The surface this nanobody covers takes in a loop, neighbouring strands and parts of two helices on its target, a plasmid stabilization protein from Sphingomonadaceae. It offers a mixture of hydrophobic side chains, charged groups and accessible backbone.

Target sequence: MRSLRISARAQAQLRKISAYIARESGHRGLADAFRRRLVQKGRRLASFPGTLGTARTDLGPDIRSTPVANYILIFRYTADTVDVLAVLHASCDTIAHFEAG

Starting nanobody: QVQLVETGGGLVQAGGSLRLSCAASGRSISDYNMAWFRQAPGTEREFVALISFLDYPQYADSVKGRFVISRDNDKNMAYLQMNSLKSEDTAIYYCGAVLLLGESGVVRASEFSYWGQGTQVTVSS

Computed backbone of the complex, before any changes:
């Protein structure tokens, strides 16, 4: 079973997403629920004995992606870890919205 | 909403070198895949090089070993170092940006969201 690691880039993106959800919904609870859902997805990736997600050779060797709600989790497998490298919105308009707001 | 401007093109002798720059504004390119394409008269835009938002480079076979793509996220810049230039490298070079490419594994011009206006590179023999 691999351990889950979340990169500084992914943590920063997750903070921006959480702030957006809390601001737009008016409910911190919804932002917290999304964060928990993303972490739980990462834990499922780490507990699986093989490899999950879609290969992303355009991003680099050993890079994979999987959806979480309207977001795409970018990650890689090592022998002992799952490294979450980025959390990106499926639409570029939403990324622009986060950065502007 | 990313604006891209290419600079560094010009006339150069075969065997020479040029460095192209792509200055981005409006938004940080740190989450974007950045690429260079080129277009000679009467042809479609041809893939030259890509650098992913994770700093992993890819090259067209025709430029491998001669061209080096790089990025500097702090300066919001992407670069193309072109060495050992040949007459067939003559083209207008375009910088492109996209958040995420499709899953086909082929880097296509149609997948890019933003483009610069291009810079001419002319290689004389």
């Amino acid at each position: 079973m691999r351990s889950l690691r979340i990169s500084a880039r992914a943590q920063a993106q997750l903070r921006k997403i959480s702030a957006y959800i809390a601001r737009e919904s008016g409910h911190r609870g919804l932002a917290d629920a999304f964060r928990r859902r993303l972490v739980q997805k990462g834990r499922r990736l780490a507990s699986f004995p093989g490899t999950l997600g879609t290969a992303r050779t355009d991003l680099g060797p050993d890079i994979r992606s999987t959806p979480v709600a309207n977001y795409i989790l970018i990650f890689r497998y090592t022998a002992d870890t799952v490294d979450v490298l980025a959390v990106l919105h499926a639409s570029c308009d939403t990324i622009a919205h986060f950065e502007a707001g | 909403q990313v604006q891209l401007v290419e600079t560094g093109g010009g006339l150069v002798q075969a065997g020479g070198s040029l460095r192209l720059s792509c200055a981005a504004s409006g938004r940080s390119i740190s989450d974007y895949n950045m690429a260079w394409f080129r277009q000679a008269p009467g042809t479609e835009r041809e893939f030259v090089a890509l650098i992913s938002f994770l700093d992993y480079p890819q090259y067209a076979d025709s430029v491998k070993g001669r061209f080096v793509i790089s990025r500097d996220n702090d300066k919001n810049m992407a670069y193309l170092q072109m060495n050992s230039l040949k007459s067939e490298d003559t083209a207008i070079y375009y910088c492109g940006a996209v958040l995420l490419l499709g899953e086909s594994g082929v880097v296509r011009a149609s997948e890019f969201s933003y483009w610069g206006q291009g810079t001419q590179v002319t290689v004389s023999s």

Residues are numbered sequentially along each chain, not by an antibody scheme. All structures and outcomes here are model predictions, untested by experiment.

At the start, the binder's CDR1 loop lies near target R9 and Q13, CDR2 covers the area around target L59, and CDR3 reaches target R56, I72 and C92. Each design is made from the current lead, meaning the best sequence so far, and compared with it.

## Design 1: L100F and L101F

The predicted outcome of L100F with L101F is a large loss in engagement of the target. In the starting binder, L100 rests against target I72, while L101 lies against target D58 and hydrogen-bonds through its backbone to target R56. The variant cannot be placed reliably, so its contacts are unknown. Adjacent rings may crowd CDR3, but either replacement could be responsible. The starting sequence remains the current lead.

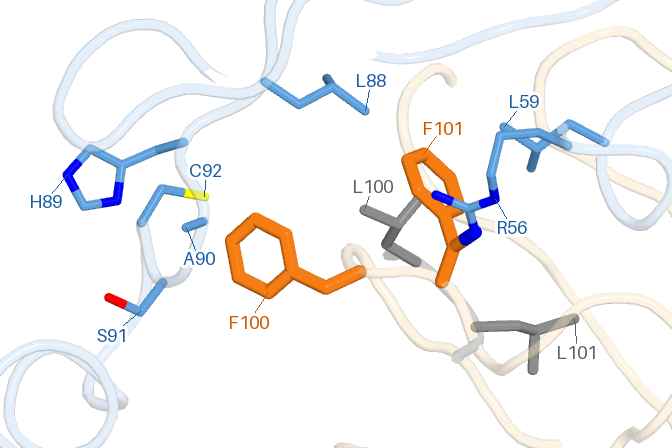
L100F and L101F near target R56, L59 and L88, with old side chains gray, new ones orange and target residues blue. Only one of the repeated predictions is pictured each time, with dashes for its possible hydrogen bonds; the text goes by what most predictions agree on, which may be fewer bonds.

## Design 2: Y32H and L99M

Should Y32H and L99M be adopted, the target is expected to be held more tightly. Binder position 32, in CDR1, makes no lasting target contact with either side chain. In CDR3, L99 touches target C92 and I95, whereas the more flexible M99 retains only C92. These contacts do not explain the gain. Both replacements enter the current lead.

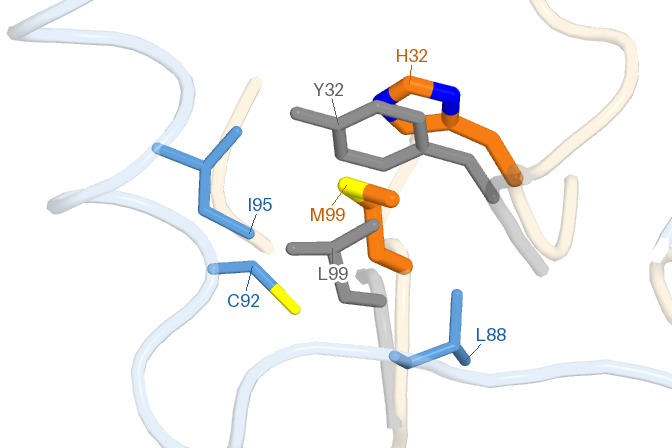
L99M and Y32H, with target L88, C92 and I95.

## Design 3: S52L and F53L

S52L with F53L seems to hurt predicted binding severely. In CDR2, binder S52 touches target L59 and hydrogen-bonds to its backbone. Binder F53 spreads over target R9, L59, I74, A86 and L88, and its backbone bonds to R9. No dependable pose emerges for the variant. Leucine lacks both serine's hydroxyl and phenylalanine's broad face, so either site could suffer. The pair is dropped.

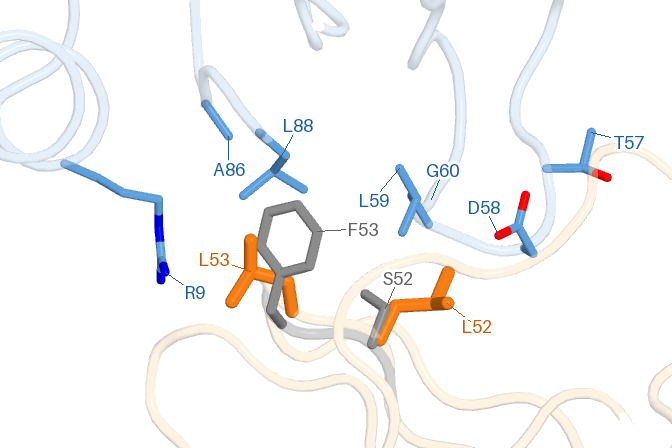
F53L and S52L laid onto the earlier pose, with target R9, L59, A86 and L88.

## Design 4: Q58D and L100A

For Q58D with L100A, the computed outcome is a large loss. Binder Q58, in CDR2, hydrogen-bonds to the backbone of target D58, and binder L100 now touches target I72 and L88. The variant's position is uncertain. Aspartate shortens the reach and brings negative charge toward a target acid, while alanine probably leaves hydrophobic surface uncovered. Neither is kept.

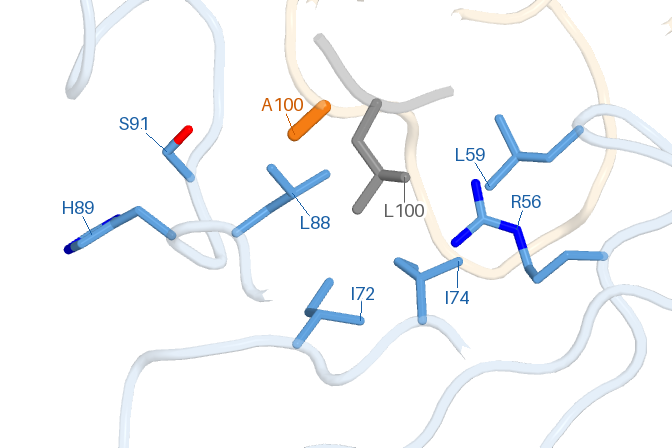
L100A, with target I72, I74 and L88.

## Design 5: Q58E and E103L

With Q58E and E103L adopted, the target is predicted to be held far more weakly. Binder E103, in CDR3, lies against target T54 and R56 in the current lead; the variant has no trustworthy pose. Glutamate matches glutamine's length but cannot donate a hydrogen bond, which suggests that both acids tried at binder position 58 lack a needed donor. Removing E103's charge beside an arginine may also cost something. The current lead stands.

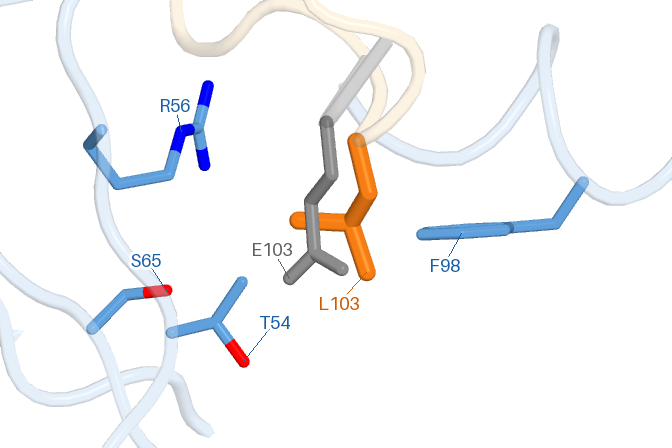
E103L, with target T54 and R56.

## Design 6: F53M and E103H

F53M with E103H appears to hurt modelled binding. Binder M53 keeps the backbone bond to target R9 and still touches target L59 and L88, but no longer packs against R9, I74 or A86. Binder H103 retains target R56 and loses T54. A thin methionine plausibly covers this broad patch less well than a ring, though the replacements are not separated. Both are set aside.

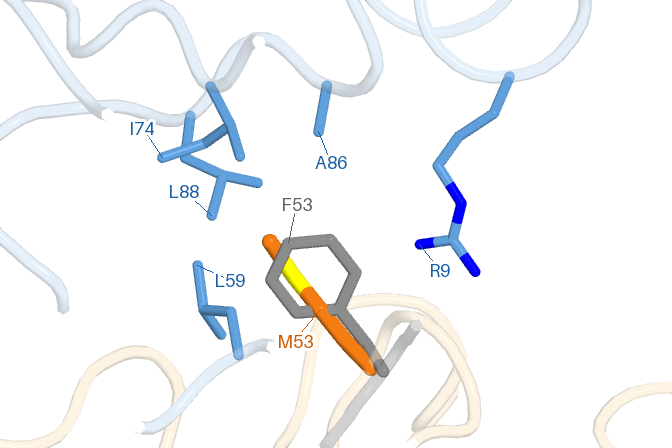
F53M, with target R9, L59, I74, A86 and L88.

## Design 7: S52A and Y56F

The predicted outcome of S52A with Y56F is a steep loss. Binder S52 bonds to the backbone of target L59, and binder Y56, also in CDR2, lies along target L59, G60 and P61. Each replacement removes just a hydroxyl, yet the model cannot settle on a placement. Losing the serine's hydrogen bond is a likely cause, although the tyrosine hydroxyl may matter too. Neither goes forward.

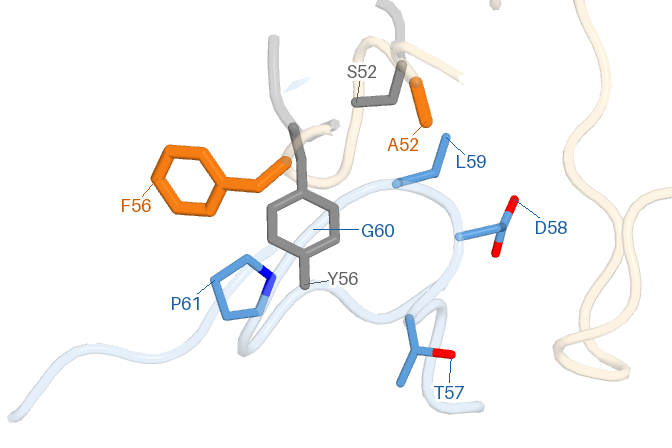
Y56F and S52A laid onto the earlier pose, with target L59, G60 and P61.

## Design 8: S30N and L100F

Should S30N and L100F be adopted, the expected hold on the target is much weaker. Binder S30, in CDR1, bonds to target R9 through its backbone, which asparagine could in principle also do. Binder L100 sits against target I72 and L88. As in design 1, the F100 variant has no reliable pose, suggesting that a rigid ring suits this site poorly. The current lead is unchanged.

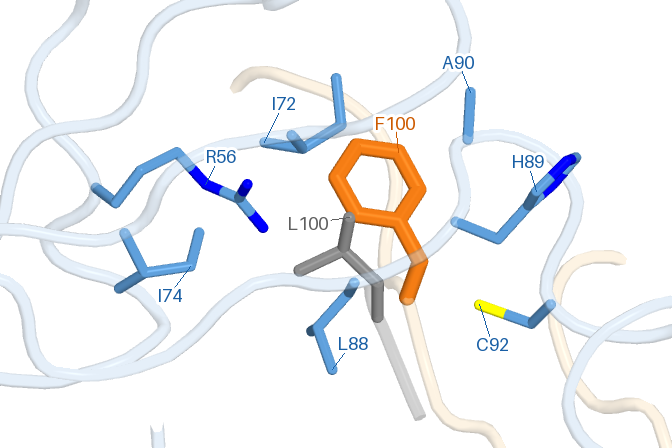
L100F, with target I72, I74, L88 and H89.

## Design 9: N33H and L100M

N33H with L100M seems to damage predicted binding badly. Binder N33, in CDR1, only grazes target L59, and the variant's contacts cannot be assigned. Methionine preserves the hydrophobic character of binder L100, so leucine's branched shape may be what suits target I72 and L88. A bulkier H33 could equally be at fault. Both are discarded.

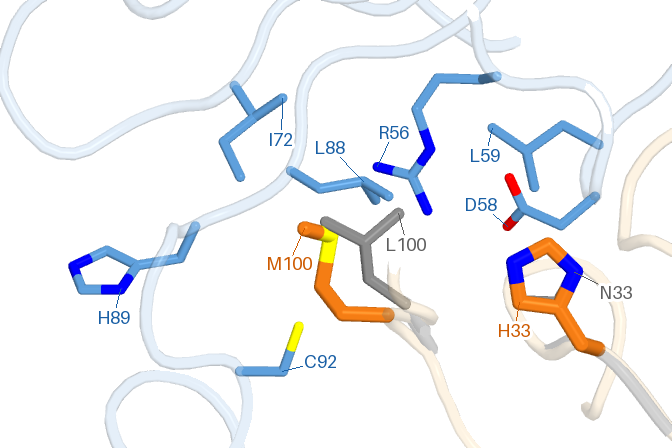
L100M and N33H laid onto the earlier pose, with target L59, I72 and L88.

## Design 10: S104A and S113I

The computed outcome of S104A with S113I, both in CDR3, is improved engagement. Binder S104 has no persistent contact, whereas A104 rests against target R56. Binder S113 skims target D93, whereas I113 packs against target C92, a contact that binder M99 gives up. Binder Q58 and G105 also gain hydrogen bonds, to the backbone of target T57 and to target D58 respectively.

Nonpolar groups suit cysteine and the hydrocarbon stem of arginine, and may help seat CDR3 more closely. The credit belongs to the pair, which joins the current lead.

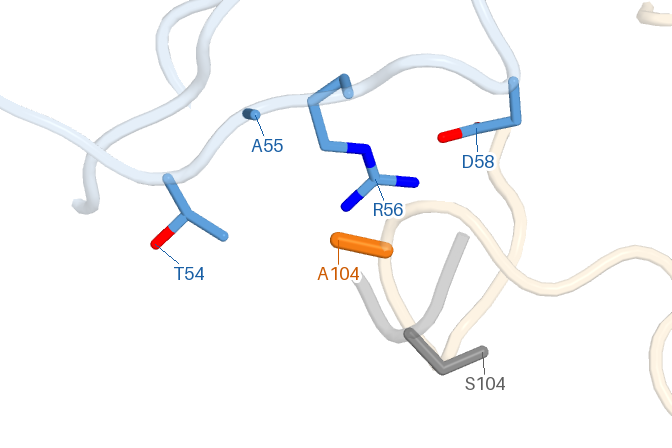
S104A, with the old binder laid onto the new pose beside target T54, R56 and D58.

## Design 11: L54M and M99S

If L54M and M99S are adopted, the target is predicted to be held much less tightly. In CDR2, binder M54 touches target I63 and L85, just as L54 does. Binder position 99 only brushes target L88, whether methionine or serine. The contacts offer no explanation for so large a loss, and the pair is dropped.

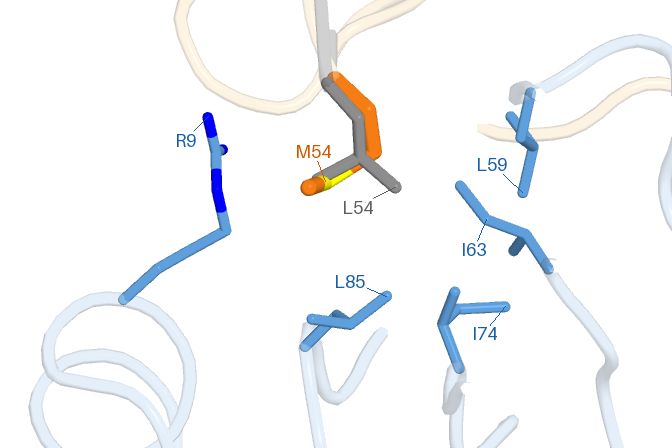
L54M, with target I63, I74 and L85.

## Design 12: D31S and F53M

D31S with F53M looks very harmful to modelled binding. In CDR1, binder D31 forms a salt bridge with target R9; the neutral S31 instead hydrogen-bonds to target Q13. Binder M53 retains its backbone bond and touches target L59, I74 and L88, but loses packing on R9 and A86. Both replacements thus take something from the same arginine, which may explain the size of the loss. Neither is retained.

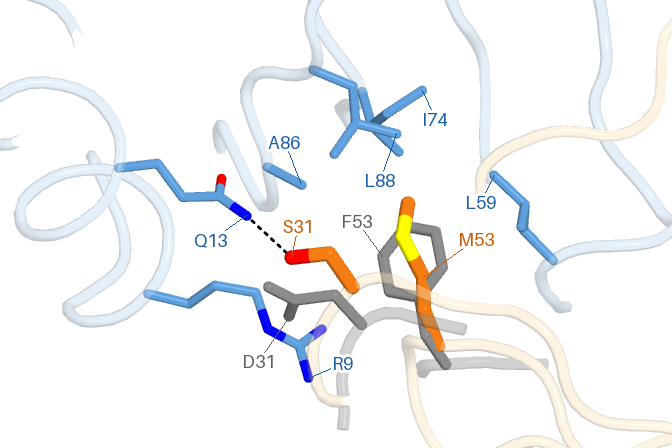
F53M and D31S, with target R9, Q13, A86 and L88.

## Design 13: Y56M and M99L

For Y56M with M99L, the predicted outcome is a large loss. Binder M56 still meets target G60 and P61 but loses the tyrosine's contact with L59. Binder L99, like M99, scarcely reaches target L88. A flat ring may suit this glycine-proline stretch, although design 7 hints that a ring alone may not suffice. Undoing L99M could also contribute. The current lead stays.

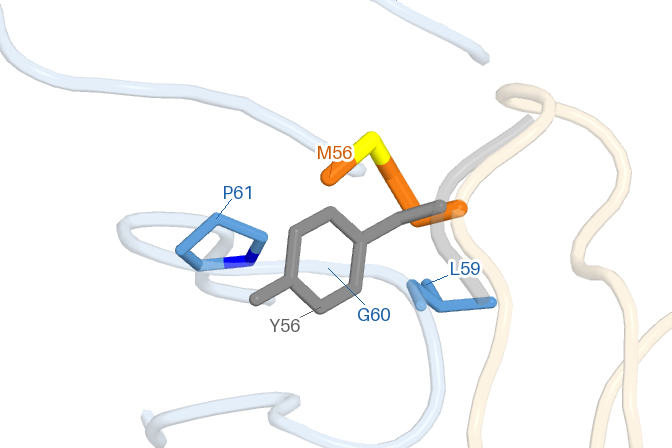
Y56M, with target L59, G60 and P61.

## Design 14: L54E and A104V

Should L54E and A104V be adopted, a far weaker hold is expected. Binder L54 nestles against target I63 and L85, and binder A104 against target R56. The variant has no convincing placement. Burying a carboxylate among hydrophobic side chains is usually costly, and branched valine may crowd the arginine. Both are left behind.

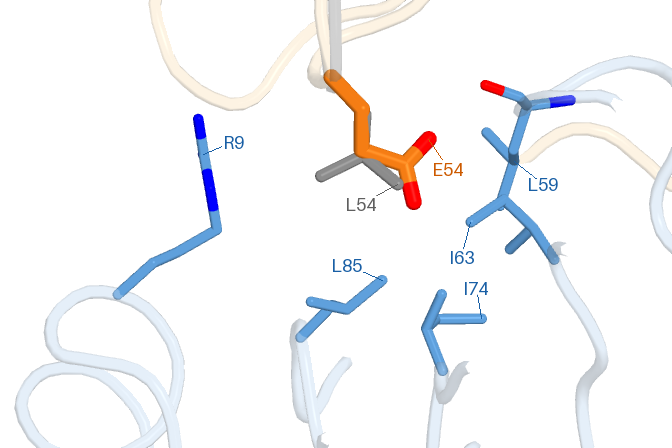
L54E laid onto the earlier pose, with target I63, I74 and L85.

## Design 15: L101F and G102H

L101F with G102H seems to help predicted binding. Binder F101 keeps leucine's backbone bond to target R56 and its packing on target D58. Neither G102 nor H102, next along CDR3, holds a steady contact. Elsewhere, binder R27 gains hydrogen bonds to the backbone of target F98 and E99, binder M99 returns to target C92, and binder L100 leaves target R56 and I72.

The gain may therefore reflect a resettling of the loops. F101 is evidently tolerated here, which points toward L100F as the problem in design 1. Both replacements enter the current lead.

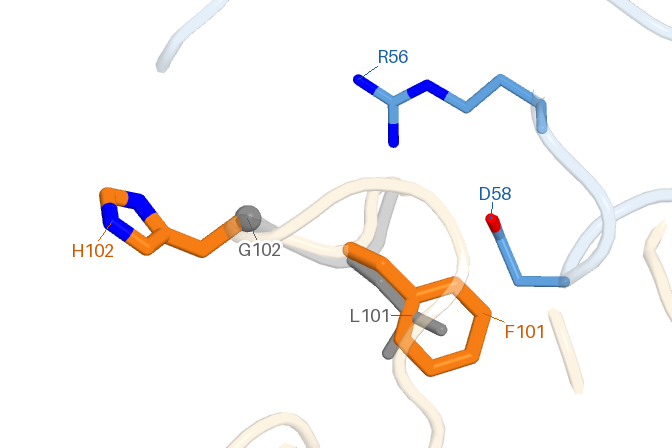
L101F and G102H, with target R56 and D58.

## Design 16: S52D and Y56R

The modelled outcome of S52D with Y56R is a large loss. Binder S52 still bonds to the backbone of target L59, while binder Y56 covers target L59 to P61 and now also hydrogen-bonds to target R76. The variant's pose is unresolved. Aspartate, like leucine and alanine earlier, lacks serine's hydroxyl, and the new arginine may be repelled by target R76. The pair is not kept.

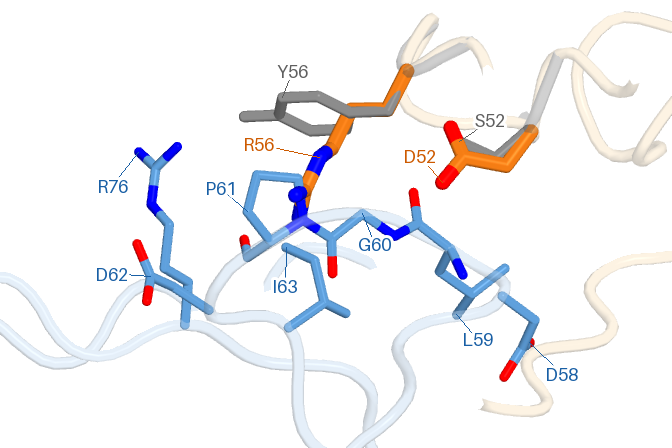
Y56R and S52D laid onto the earlier pose, with target L59, G60, P61 and R76.

## Design 17: D31G and L100G

With D31G and L100G adopted, the target is predicted to be held far more loosely. In the current lead, binder D31 pairs with target R9, while binder L100 touches target A90 and bonds through its backbone to target D93. The variant cannot be positioned with confidence. Glycines remove both the charge and the packing surface, and may make the loops too flexible. Neither is carried forward.

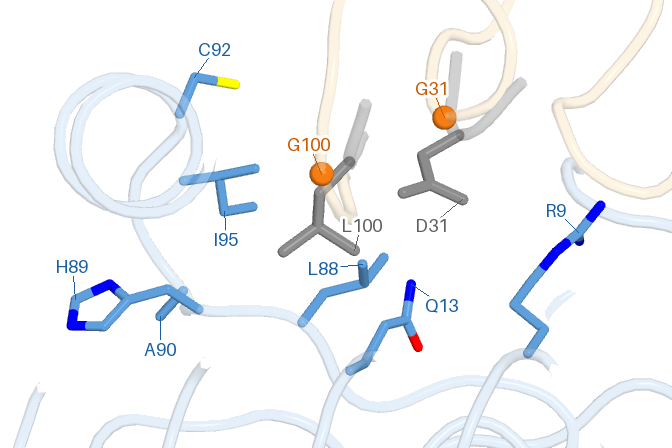
L100G and D31G, with target R9, L88 and A90.

## What the predictions favor

The best design overall is design 15, carrying Y32H, L99M, S104A, S113I, L101F and G102H. Its interface is modelled with confidence, and its predicted binding is far better than the starting nanobody's.

Final sequence: QVQLVETGGGLVQAGGSLRLSCAASGRSISDHNMAWFRQAPGTEREFVALISFLDYPQYADSVKGRFVISRDNDKNMAYLQMNSLKSEDTAIYYCGAVMLFHEAGVVRASEFIYWGQGTQVTVSS

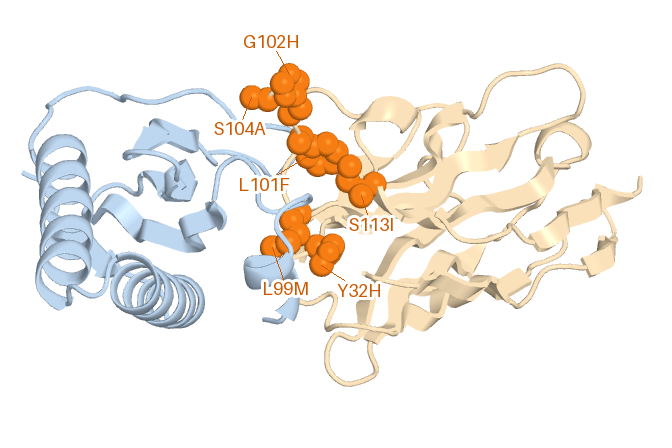
The whole final complex, with the target pale blue, the binder pale orange and side chains that differ from the start as orange spheres.

Because replacements come in pairs, preferences at single positions remain inferences. The predictions favor an acid at binder position 31 to meet target R9, and a broad aromatic at binder 53 to cover target R9, L59, A86 and L88. Along the target loop from T57 to P61, they favor the binder's small hydroxyl at 52, tyrosine at 56 and neutral amide at 58. Binder 54 appears best as leucine, against target I63 and L85.

In the binder's CDR3, the predictions favor keeping L100, since every design that replaces it fares much worse, with larger, smaller and similar-sized side chains alike. They also favor retaining E103, with nonpolar groups nearby: binder M99 and I113 around target C92 and D93, and binder F101 and a small A104 around target R56 and D58.

The changes to avoid, on these predictions, are acids at binder 54 or 58, a positive charge facing target R76, loss of the CDR2 hydroxyls or rings, and anything that loosens the hold on target R9.